The target is a DUF393 domain-containing protein from Nitrospinota, possibly a single domain of the full protein.

Target sequence: MNVARSTLIYDGECSFCVRCVEWLKRITKDQVECLPFQSSRERFPQILIEDCERSIHWIDLKGNVFEGAEAIFRVLACVPGKTWPLRIYENVPGFASIAECAYQIVSKNRKLFGSIC

Starting antibody Fv: VH: QITLKESGPTLVKPTQTLTLTCTFSGFSLDNYYVAVSWIRQPPGKALEWLASIRIKNRKRNNPSLKSRLTVTKDTSKNQVVLTMTNMDPVDTATYYCARVAADIRIPGTFDIWGQGTLVTVSS VL: DIQMTQSPSSLSTSVGDRVTITCRASQDIRFYLAWYQQKPGKAPKLLIYAASNLQSGVASRFSGSGSGTDFTFTISSLQPEDVATYFCQQDYDSPWTFGQGTKLEIK

Structure prediction before any mutation:
């Protein structure tokens, strides 16, 4: 199943997450639709709210779903010249595990990081 | 052809740990939607979802049993393993493994089921 | 947890009759409801998903409807091979929960 636009699903009530999404929107020059998970179930019933509380989700045009650090790298890959972080994520042994671990640390401490961003 | 089959002991003593293996074929855990889940049915009673596992070792356990359940996978063998600690006679049930299909795209919809294995917990 | 209540608990009817089974959720689950058939000694078989979508390979006499909290499963013309227990399951939120089942028999 295909979707009309690739979509980033994030926590709309998390100030850190909102600021990070605004940064991603700027970098991608608004080529990425962003949707808070608080209103996501109408369009994306397959994405559980419990999962969205843990990580961001990226849905590509083919309907494939990615989460966490991988989702960020796939959003960046929408921009010409910014595909290399995803290539590293996919092809360098151990990198994906490290990136997802770093993402989880930031995600679990996002209240602290919200004051920084 | 998509199949799932449960294997493991059929008799377990109280307090022991149950280990069940689901061996599947005809699909792989290669996207967000596809999952293998464990569901049990006590004799004459309703089904109870226990746990699910997906790509990237994404796991979900029934909160009522959370500390007792461990689910793991071995993608090279197409196997999913359920471990359930501190078994009690009330845990006597038929244990099924089941698939959530990518084309349904609803994480809790179980389209293909194994035949089930009855596990009796008794002294 | 979302509780699922089925009615009736058992039903005995004749071949060719229309069968209706209802399922009620303890909260709004929109259309996230599945229906299963389970014959004695066998694993469940998915019939209906997303309240009204017929699973591939399932006979067209089976149908589902409803949304929110009240759902209906219908067999338009009962056949001898439809003797089974039928149950609903919400798949709106984990833990995914099942109804107690409706045992269907032929008079």
């Amino acid at each position: 199943m295909n979707v009309a636009r690739s979509t980033l699903i994030y926590d709309g009530e998390c100030s850190f997450c909102v600021r990070c999404v605004e940064w991603l929107k700027r970098i991608t020059k608004d080529q990425v639709e962003c949707l808070p998970f608080q209103s996501s179930r109408e369009r994306f019933p397959q994405i559980l709210i419990e999962d969205c509380e843990r990580s961001i989700h990226w849905i590509d045009l083919k309907g494939n779903v990615f989460e966490g650090a991988e989702a960020i790298f796939r959003v960046l890959a929408c921009v010409p010249g910014k595909t290399w972080p995803l290539r590293i994520y996919e092809n360098v042994p151990g990198f994906a595990s490290i990136a997802e671990c770093a993402y989880q640390i930031v995600s679990k401490n996002r209240k602290l990081f919200g004051s920084i961003c | 052809q998509i199949t799932l089959k449960e294997s493991g002991p059929t008799l377990v003593k109280p307090t022991q740990t149950l280990t069940l293996t689901c061996t599947f074929s005809g699909f792989s855990l290669d996207n967000y939607y596809v999952a293998v889940s464990w569901i049990r049915q006590p004799p004459g009673k309703a089904l109870e979802w226990l746990a699910s596992i997906r790509i990237k070792n994404r796991k979900r356990n029934n909160p009522s049993l959370k500390s007792r359940l461990t689910v793991t996978k071995d993608t090279s063998k197409n196997q999913v393993v359920l471990t359930m600690t501190n078994m009690d006679p009330v845990d006597t049930a038929t244990y099924y493994c089941a698939r959530v299909a990518a084309d349904i795209r609803i994480p809790g919809t179980f389209d293909i089921w194994g035949q089930g294995t009855l596990v009796t917990v008794s002294s | 947890d979302i509780q699922m209540t089925q009615s009736p608990s058992s039903l005995s009817t004749s071949v060719g009759d229309r069968v209706t089974i209802t399922c009620r959720a303890s909260q709004d689950i929109r259309f996230y409801l599945a229906w299963y058939q389970q014959k004695p000694g066998k694993a469940p078989k998915l019939l209906i998903y997303a309240a009204s979508n017929l699973q591939s390979g399932v006979a067209s006499r089976f149908s589902g409807s409803g949304s929110g909290t009240d759902f209906t499963f219908t067999i338009s013309s009962l056949q001898p091979e439809d003797v089974a227990t039928y149950f609903c399951q919400q798949d709106y939120d984990s833990p995914w929960t099942f109804g107690q089942g409706t045992k269907l028999e032929i008079k």

Numbering is sequential along each chain rather than by an antibody scheme. The target site includes the N-terminus, a loop running from Arg41 to Leu48, helical Glu50, Asp51 and Arg54, and strand residues Gly63, Val65 and Glu67. All structures and binding effects here come from computation, not measurement. Each candidate is compared with its parent, the best design so far.

## Candidate 1

Light-chain R30L replaces a CDR-L1 arginine lying against target Glu42. Predicted binding strength shrinks. No reliable pose emerges, though losing a positive charge beside an acid may contribute. The parent stays.

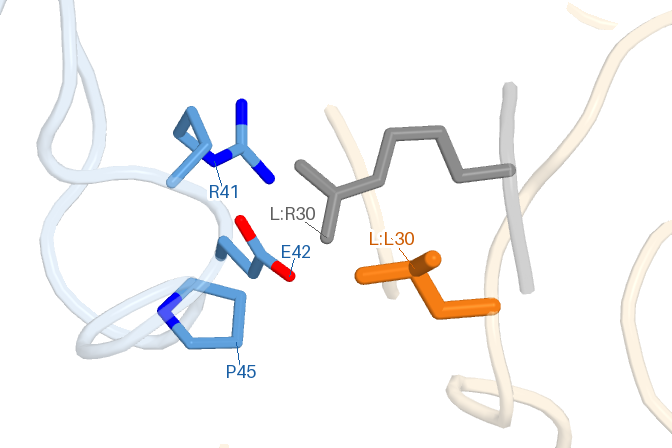
Light-chain R30L near target Arg41, Glu42 and Pro45, with the old side chain gray, the new one orange and target residues blue. The close-ups each come from a single predicted structure, whose polar contacts are dashed; the description keeps to bonds found in a majority of the models.

## Candidate 2

Heavy-chain D103S+R105G accompanies light-chain R30L. In CDR-H3, Asp103 has no steady contact and Arg105 touches target Met1 and Gly63; light-chain Arg30 meets target Glu42. The modelled hold loosens greatly. The pose is uncertain, and the loss cannot be assigned to one mutation.

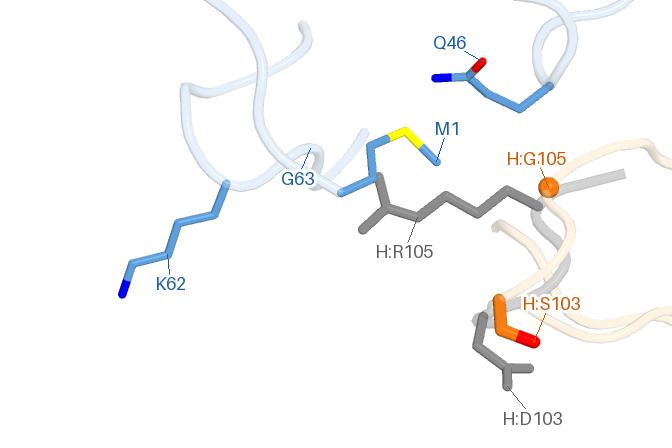
Heavy-chain D103S+R105G with target Met1, Gln46, Lys62 and Gly63.

## Candidate 3

Heavy-chain Y33R joins light-chain Y32D+Y92N. Heavy-chain Tyr33 rests on target Gln46 and Val65 and hydrogen-bonds to the Gly63 backbone. Light-chain Tyr32 covers target Pro45, while light-chain Tyr92 holds target Arg41 by packing and a backbone hydrogen bond. Predicted affinity decreases sharply. The complex is poorly defined, plausibly because aromatic surface disappears from both chains.

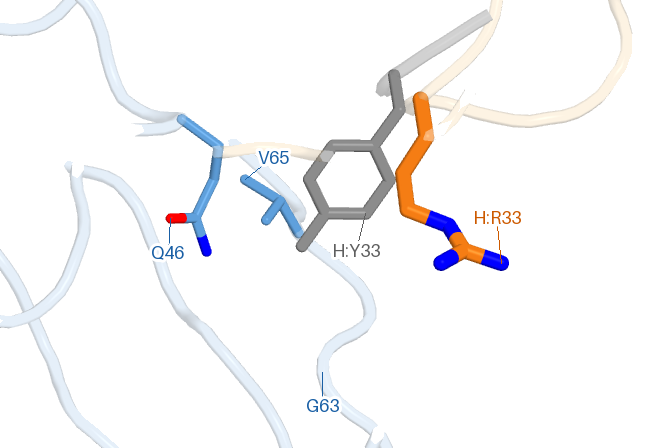
Heavy-chain Y33R laid onto the parent pose, with target Gln46, Gly63 and Val65.

## Candidate 4

Heavy-chain R105G alone removes the side chain touching target Met1 and Gly63. Calculations indicate that it disfavors complex formation. Without a dependable pose, lost packing and a more flexible CDR-H3 remain only possible explanations.

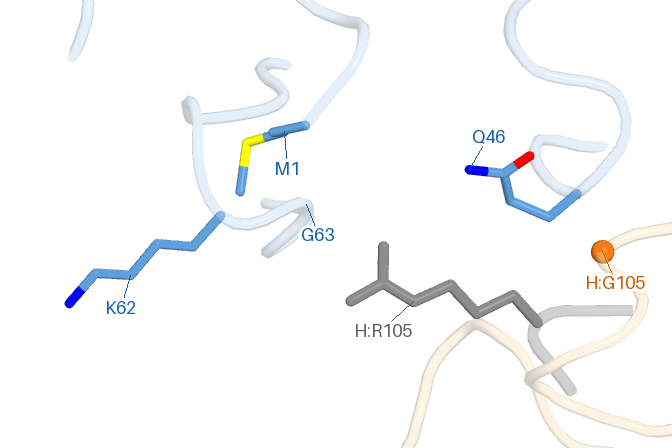
Heavy-chain R105G with target Met1, Gln46, Lys62 and Gly63.

## Candidate 5

Heavy-chain Y33P, at the tyrosine contacting target Gln46, Gly63 and Val65, comes with light-chain F31K+S94K. Light-chain Phe31 has no steady partner, and Ser94 hydrogen-bonds to target Glu50. The predicted grip is far looser than before. Placement is uncertain; proline may distort CDR-H1, but the lysines could also contribute.

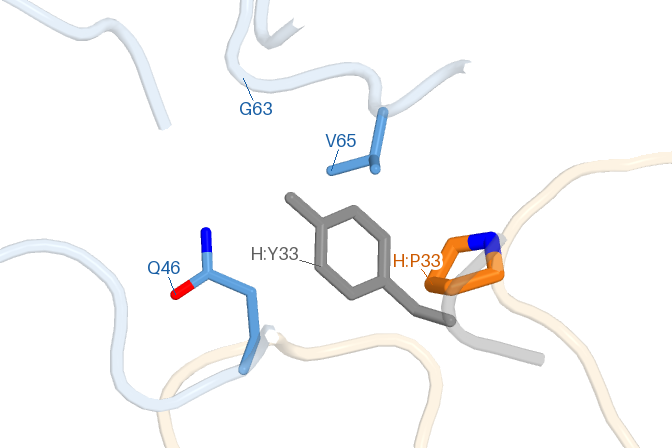
Heavy-chain Y33P laid onto the parent pose, with target Gln46, Gly63 and Val65.

## Candidate 6

Light-chain S94Y enlarges the CDR-L3 serine that hydrogen-bonds to target Glu50. Engagement is expected to fade markedly. New contacts cannot be assigned, but the ring may be too bulky to put its hydroxyl where serine does.

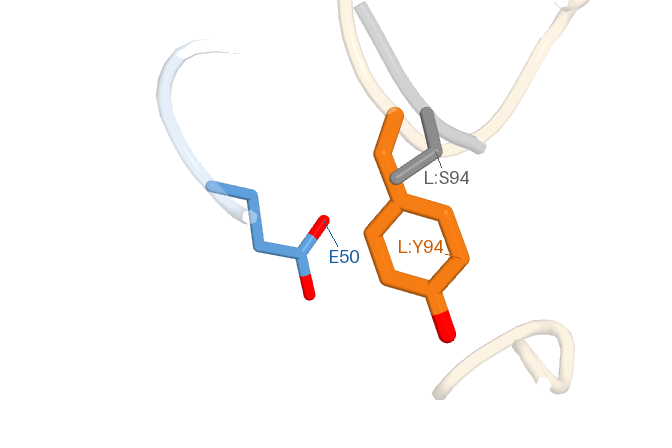
Light-chain S94Y laid onto the parent pose, with target Glu50.

## Candidate 7

Heavy-chain Y32H joins light-chain F31Y+Y32M. Heavy-chain Tyr32 lies against target Ile47, His57, Val65 and Glu67 and hydrogen-bonds to Asp51. Light-chain Phe31 lacks steady contact, and its neighbor Tyr32 touches target Pro45. Computed binding strength shrinks greatly. No pose is trustworthy; histidine and methionine may fill the tyrosine sites poorly. The starting design is still the parent.

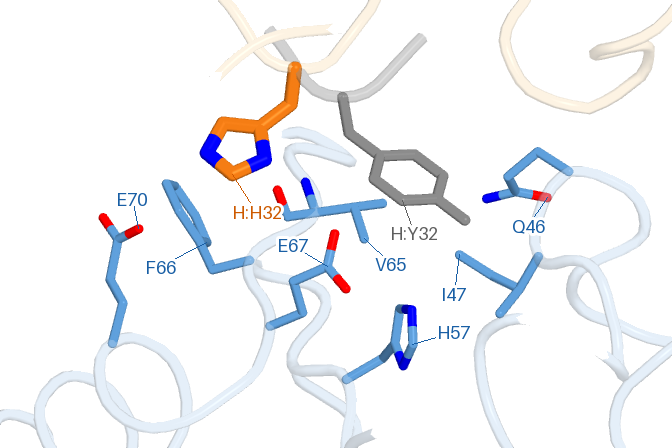
Heavy-chain Y32H laid onto the parent pose, with target residues including Ile47, His57, Val65 and Glu67.

## Candidate 8

Heavy-chain D103S+R105G+G108P alters CDR-H3, where Arg105 touches target Met1 and Gly63 but Asp103 and Gly108 have no steady partners. The predicted hold tightens greatly.

The heavy-chain Gly105 backbone now hydrogen-bonds to target Gln46, which the new serine grazes, and heavy-chain Pro108 rests on target Leu48. Heavy-chain Ile104 takes over target Met1 and Gly63, and heavy-chain Tyr32 adds packing against target Asp51. Since R105G alone is unfavorable, the mutations probably cooperate, with glycine permitting a backbone shape that proline steadies. No candidate isolates G108P. All three carry forward.

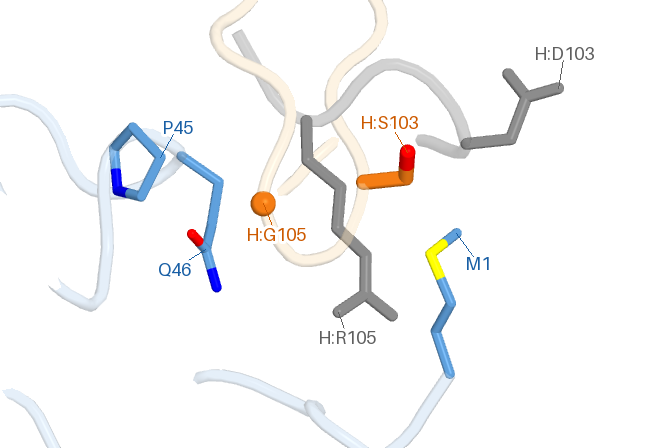
Heavy-chain D103S+R105G with target Met1, Pro45 and Gln46, the old binder laid onto the new pose.

## Candidate 9

Heavy-chain Y33R replaces the CDR-H1 ring that covers target Gln46, Gly63 and Val65 and hydrogen-bonds to the Gly63 backbone. Relative to the new parent, predicted affinity decreases steeply. The pose is unresolved. Arginine can donate hydrogen bonds, so the missing aromatic shape is a likely cause.

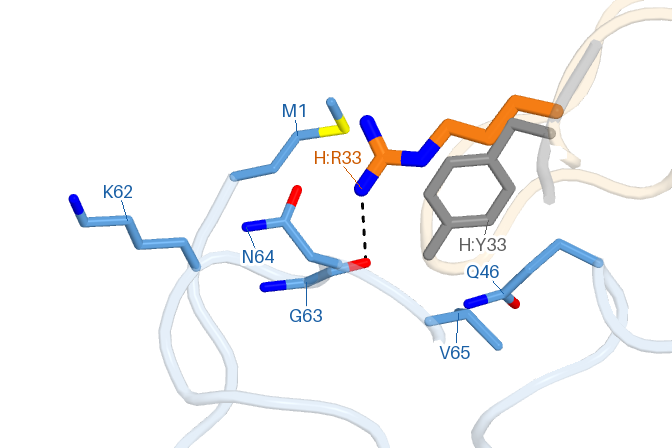
Heavy-chain Y33R with target residues including Gln46, Gly63 and Val65.

## Candidate 10

Heavy-chain P107A trims a CDR-H3 proline seated on target Pro45. Calculations indicate that this disfavors binding. Alanine only brushes Pro45. Heavy-chain Tyr32 loses its packing on target Ile47 and its hydrogen bonds to Asp51 and the Leu48 backbone, gaining one to Glu67. Heavy-chain Arg58 and Ile104 pick up target Asp51 and Phe44, respectively. These scattered shifts suggest that the proline helps position the wider interface, and it stays.

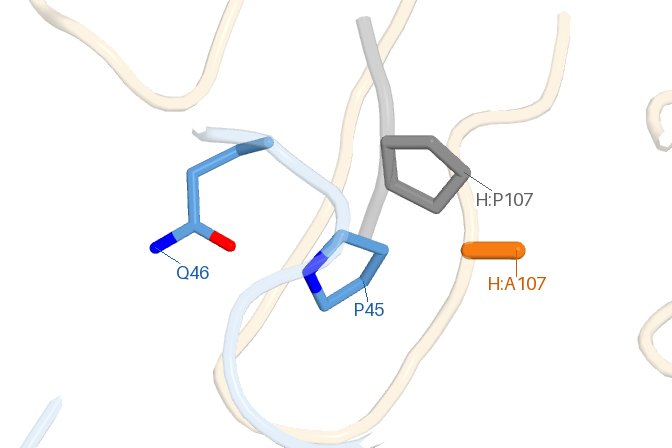
Heavy-chain P107A with target Pro45 and Gln46.

## Candidate 11

Light-chain R30L returns on the current parent, where Arg30 only skims target Arg41. The modelled grip is tighter than before. Leucine settles against target Arg41 and Glu42, and light-chain Phe31 also gains Glu42. Leucine may suit the aliphatic stems of these residues while avoiding like-charge repulsion. The opposite result in candidate 1 suggests that this benefit depends on the remodelled CDR-H3. R30L carries forward.

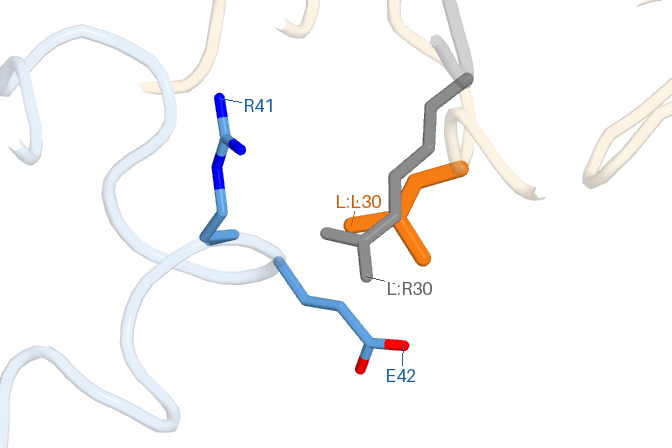
Light-chain R30L with target Arg41 and Glu42.

## Candidate 12

Heavy-chain R54V replaces a CDR-H2 arginine that leans on target Leu48 and forms a salt bridge with Asp51. Predicted engagement fades sharply. No clear pose results, and valine presumably lacks both the reach and the charge needed here.

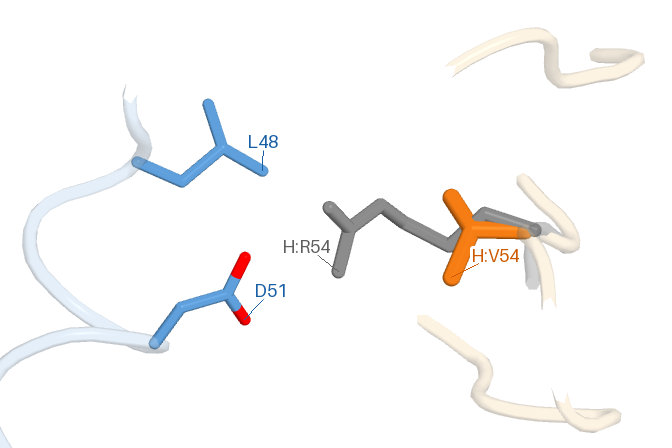
Heavy-chain R54V laid onto the parent pose, with target Leu48 and Asp51.

## Candidate 13

Heavy-chain Y33N+S103H joins light-chain F31A. The tyrosine covers target Gln46, Gly63 and Val65, the serine grazes Gln46, and the phenylalanine rests on Glu42 and Pro45. Computed binding strength shrinks greatly.

Asparagine keeps the hydrogen bond to the target Gly63 backbone but loses the packing, histidine stays marginal, and alanine makes no steady contact. Among other shifts, heavy-chain Lys56 loses its salt bridge to target Glu67, while heavy-chain Arg60 gains one to target Asp51. Losing the rings is a plausible cause, although their effects are not separated.

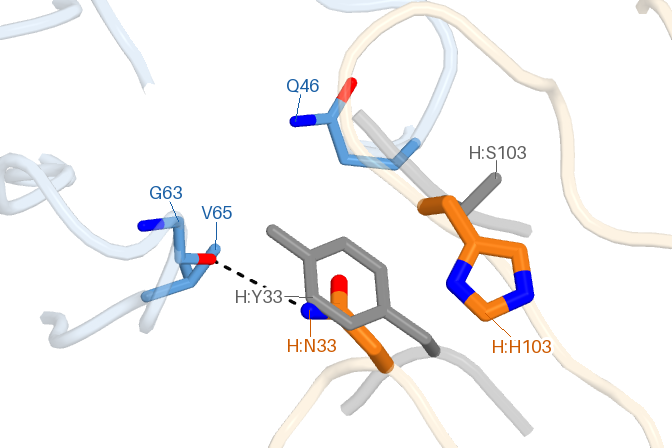
Heavy-chain Y33N+S103H with target Gln46, Gly63 and Val65.

## Candidate 14

Heavy-chain I106Q+P107I accompanies light-chain Y32N. The isoleucine skims target Pro45 and Gln46, the proline sits on Pro45, and the tyrosine covers Arg41 and Pro45 while hydrogen-bonding to the Arg41 backbone. The predicted hold loosens greatly. The pose is unreliable, but packing around target Pro45 may suffer on both chains.

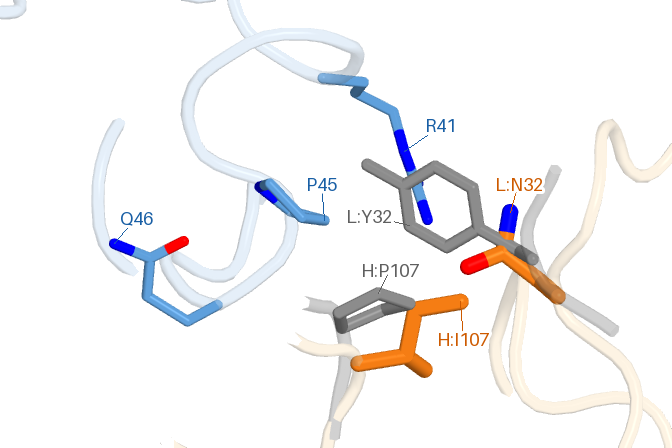
Heavy-chain P107I and light-chain Y32N with target Arg41, Pro45 and Gln46.

## Candidate 15

Heavy-chain I106H changes only the CDR-H3 residue skimming target Pro45 and Gln46. Predicted affinity is roughly maintained. Histidine touches the same residues just as lightly, suggesting that this side chain contributes little. The parent keeps isoleucine.

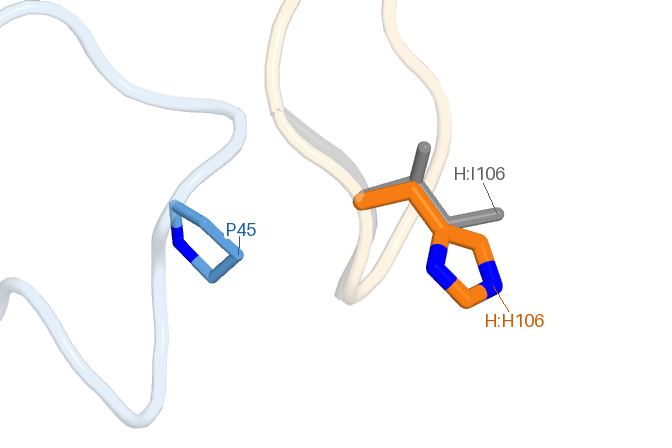
Heavy-chain I106H with target Pro45.

## Candidate 16

Heavy-chain Y32S+Y33Q joins light-chain Y32W. Heavy-chain Tyr32 contacts target Ile47, Leu48, Asp51 and Val65; heavy-chain Tyr33 covers target Gln46, Gly63 and Val65; light-chain Tyr32 holds target Arg41 and Pro45. The computed grip is far looser than before. No convincing pose appears. The smaller polar residues probably forfeit packing, and tryptophan lacks the tyrosine hydroxyl. The parent stays.

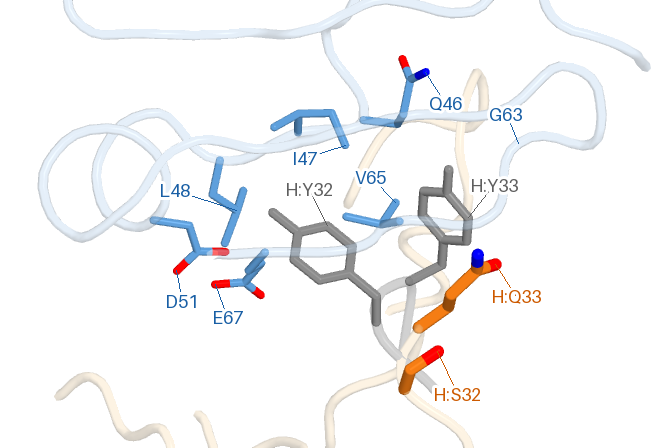
Heavy-chain Y32S+Y33Q laid onto the parent pose, with target residues including Gln46, Ile47, Asp51 and Val65.

## Final design

The best design is candidate 11, carrying heavy-chain D103S+R105G+G108P and light-chain R30L. It is predicted to bind far better than the start, with a confidently modelled interface.

Final sequence: VH: QITLKESGPTLVKPTQTLTLTCTFSGFSLDNYYVAVSWIRQPPGKALEWLASIRIKNRKRNNPSLKSRLTVTKDTSKNQVVLTMTNMDPVDTATYYCARVAASIGIPPTFDIWGQGTLVTVSS VL: DIQMTQSPSSLSTSVGDRVTITCRASQDILFYLAWYQQKPGKAPKLLIYAASNLQSGVASRFSGSGSGTDFTFTISSLQPEDVATYFCQQDYDSPWTFGQGTKLEIK

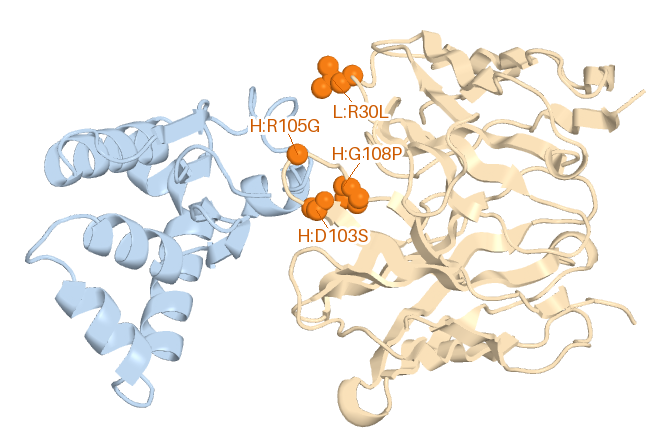
The final complex, with the target pale blue, the binder pale orange and side chains differing from the start as orange spheres.

The predictions favor tyrosines at heavy-chain positions 32 and 33, combining packing around target Gln46, Ile47 and Val65 with hydrogen bonds. They also favor positive side chains facing target Glu50, Asp51 and Glu67. Heavy-chain Arg54, Lys56, Arg58 and Arg60 supply these, although only Arg54 is tested.

In CDR-H3, the preferred arrangement has heavy-chain Ser103, Gly105 and Pro108 together, hydrophobic Ile104 against the target N-terminus, and Pro107 on target Pro45. Position 106 tolerates histidine. With that loop in place, light-chain Leu30, Phe31, Tyr32 and Tyr92 offer nonpolar and aromatic surface to the target's Arg41, Glu42 and Pro45 patch, and acidic light-chain Asp93 pairs with target Arg41.

The predictions argue against replacing the interface aromatics, exchanging heavy-chain Arg54 for a short neutral residue, trimming heavy-chain Pro107, or putting a bulky ring at light-chain position 94. They favor heavy-chain R105G and light-chain R30L only alongside the fully remodelled CDR-H3.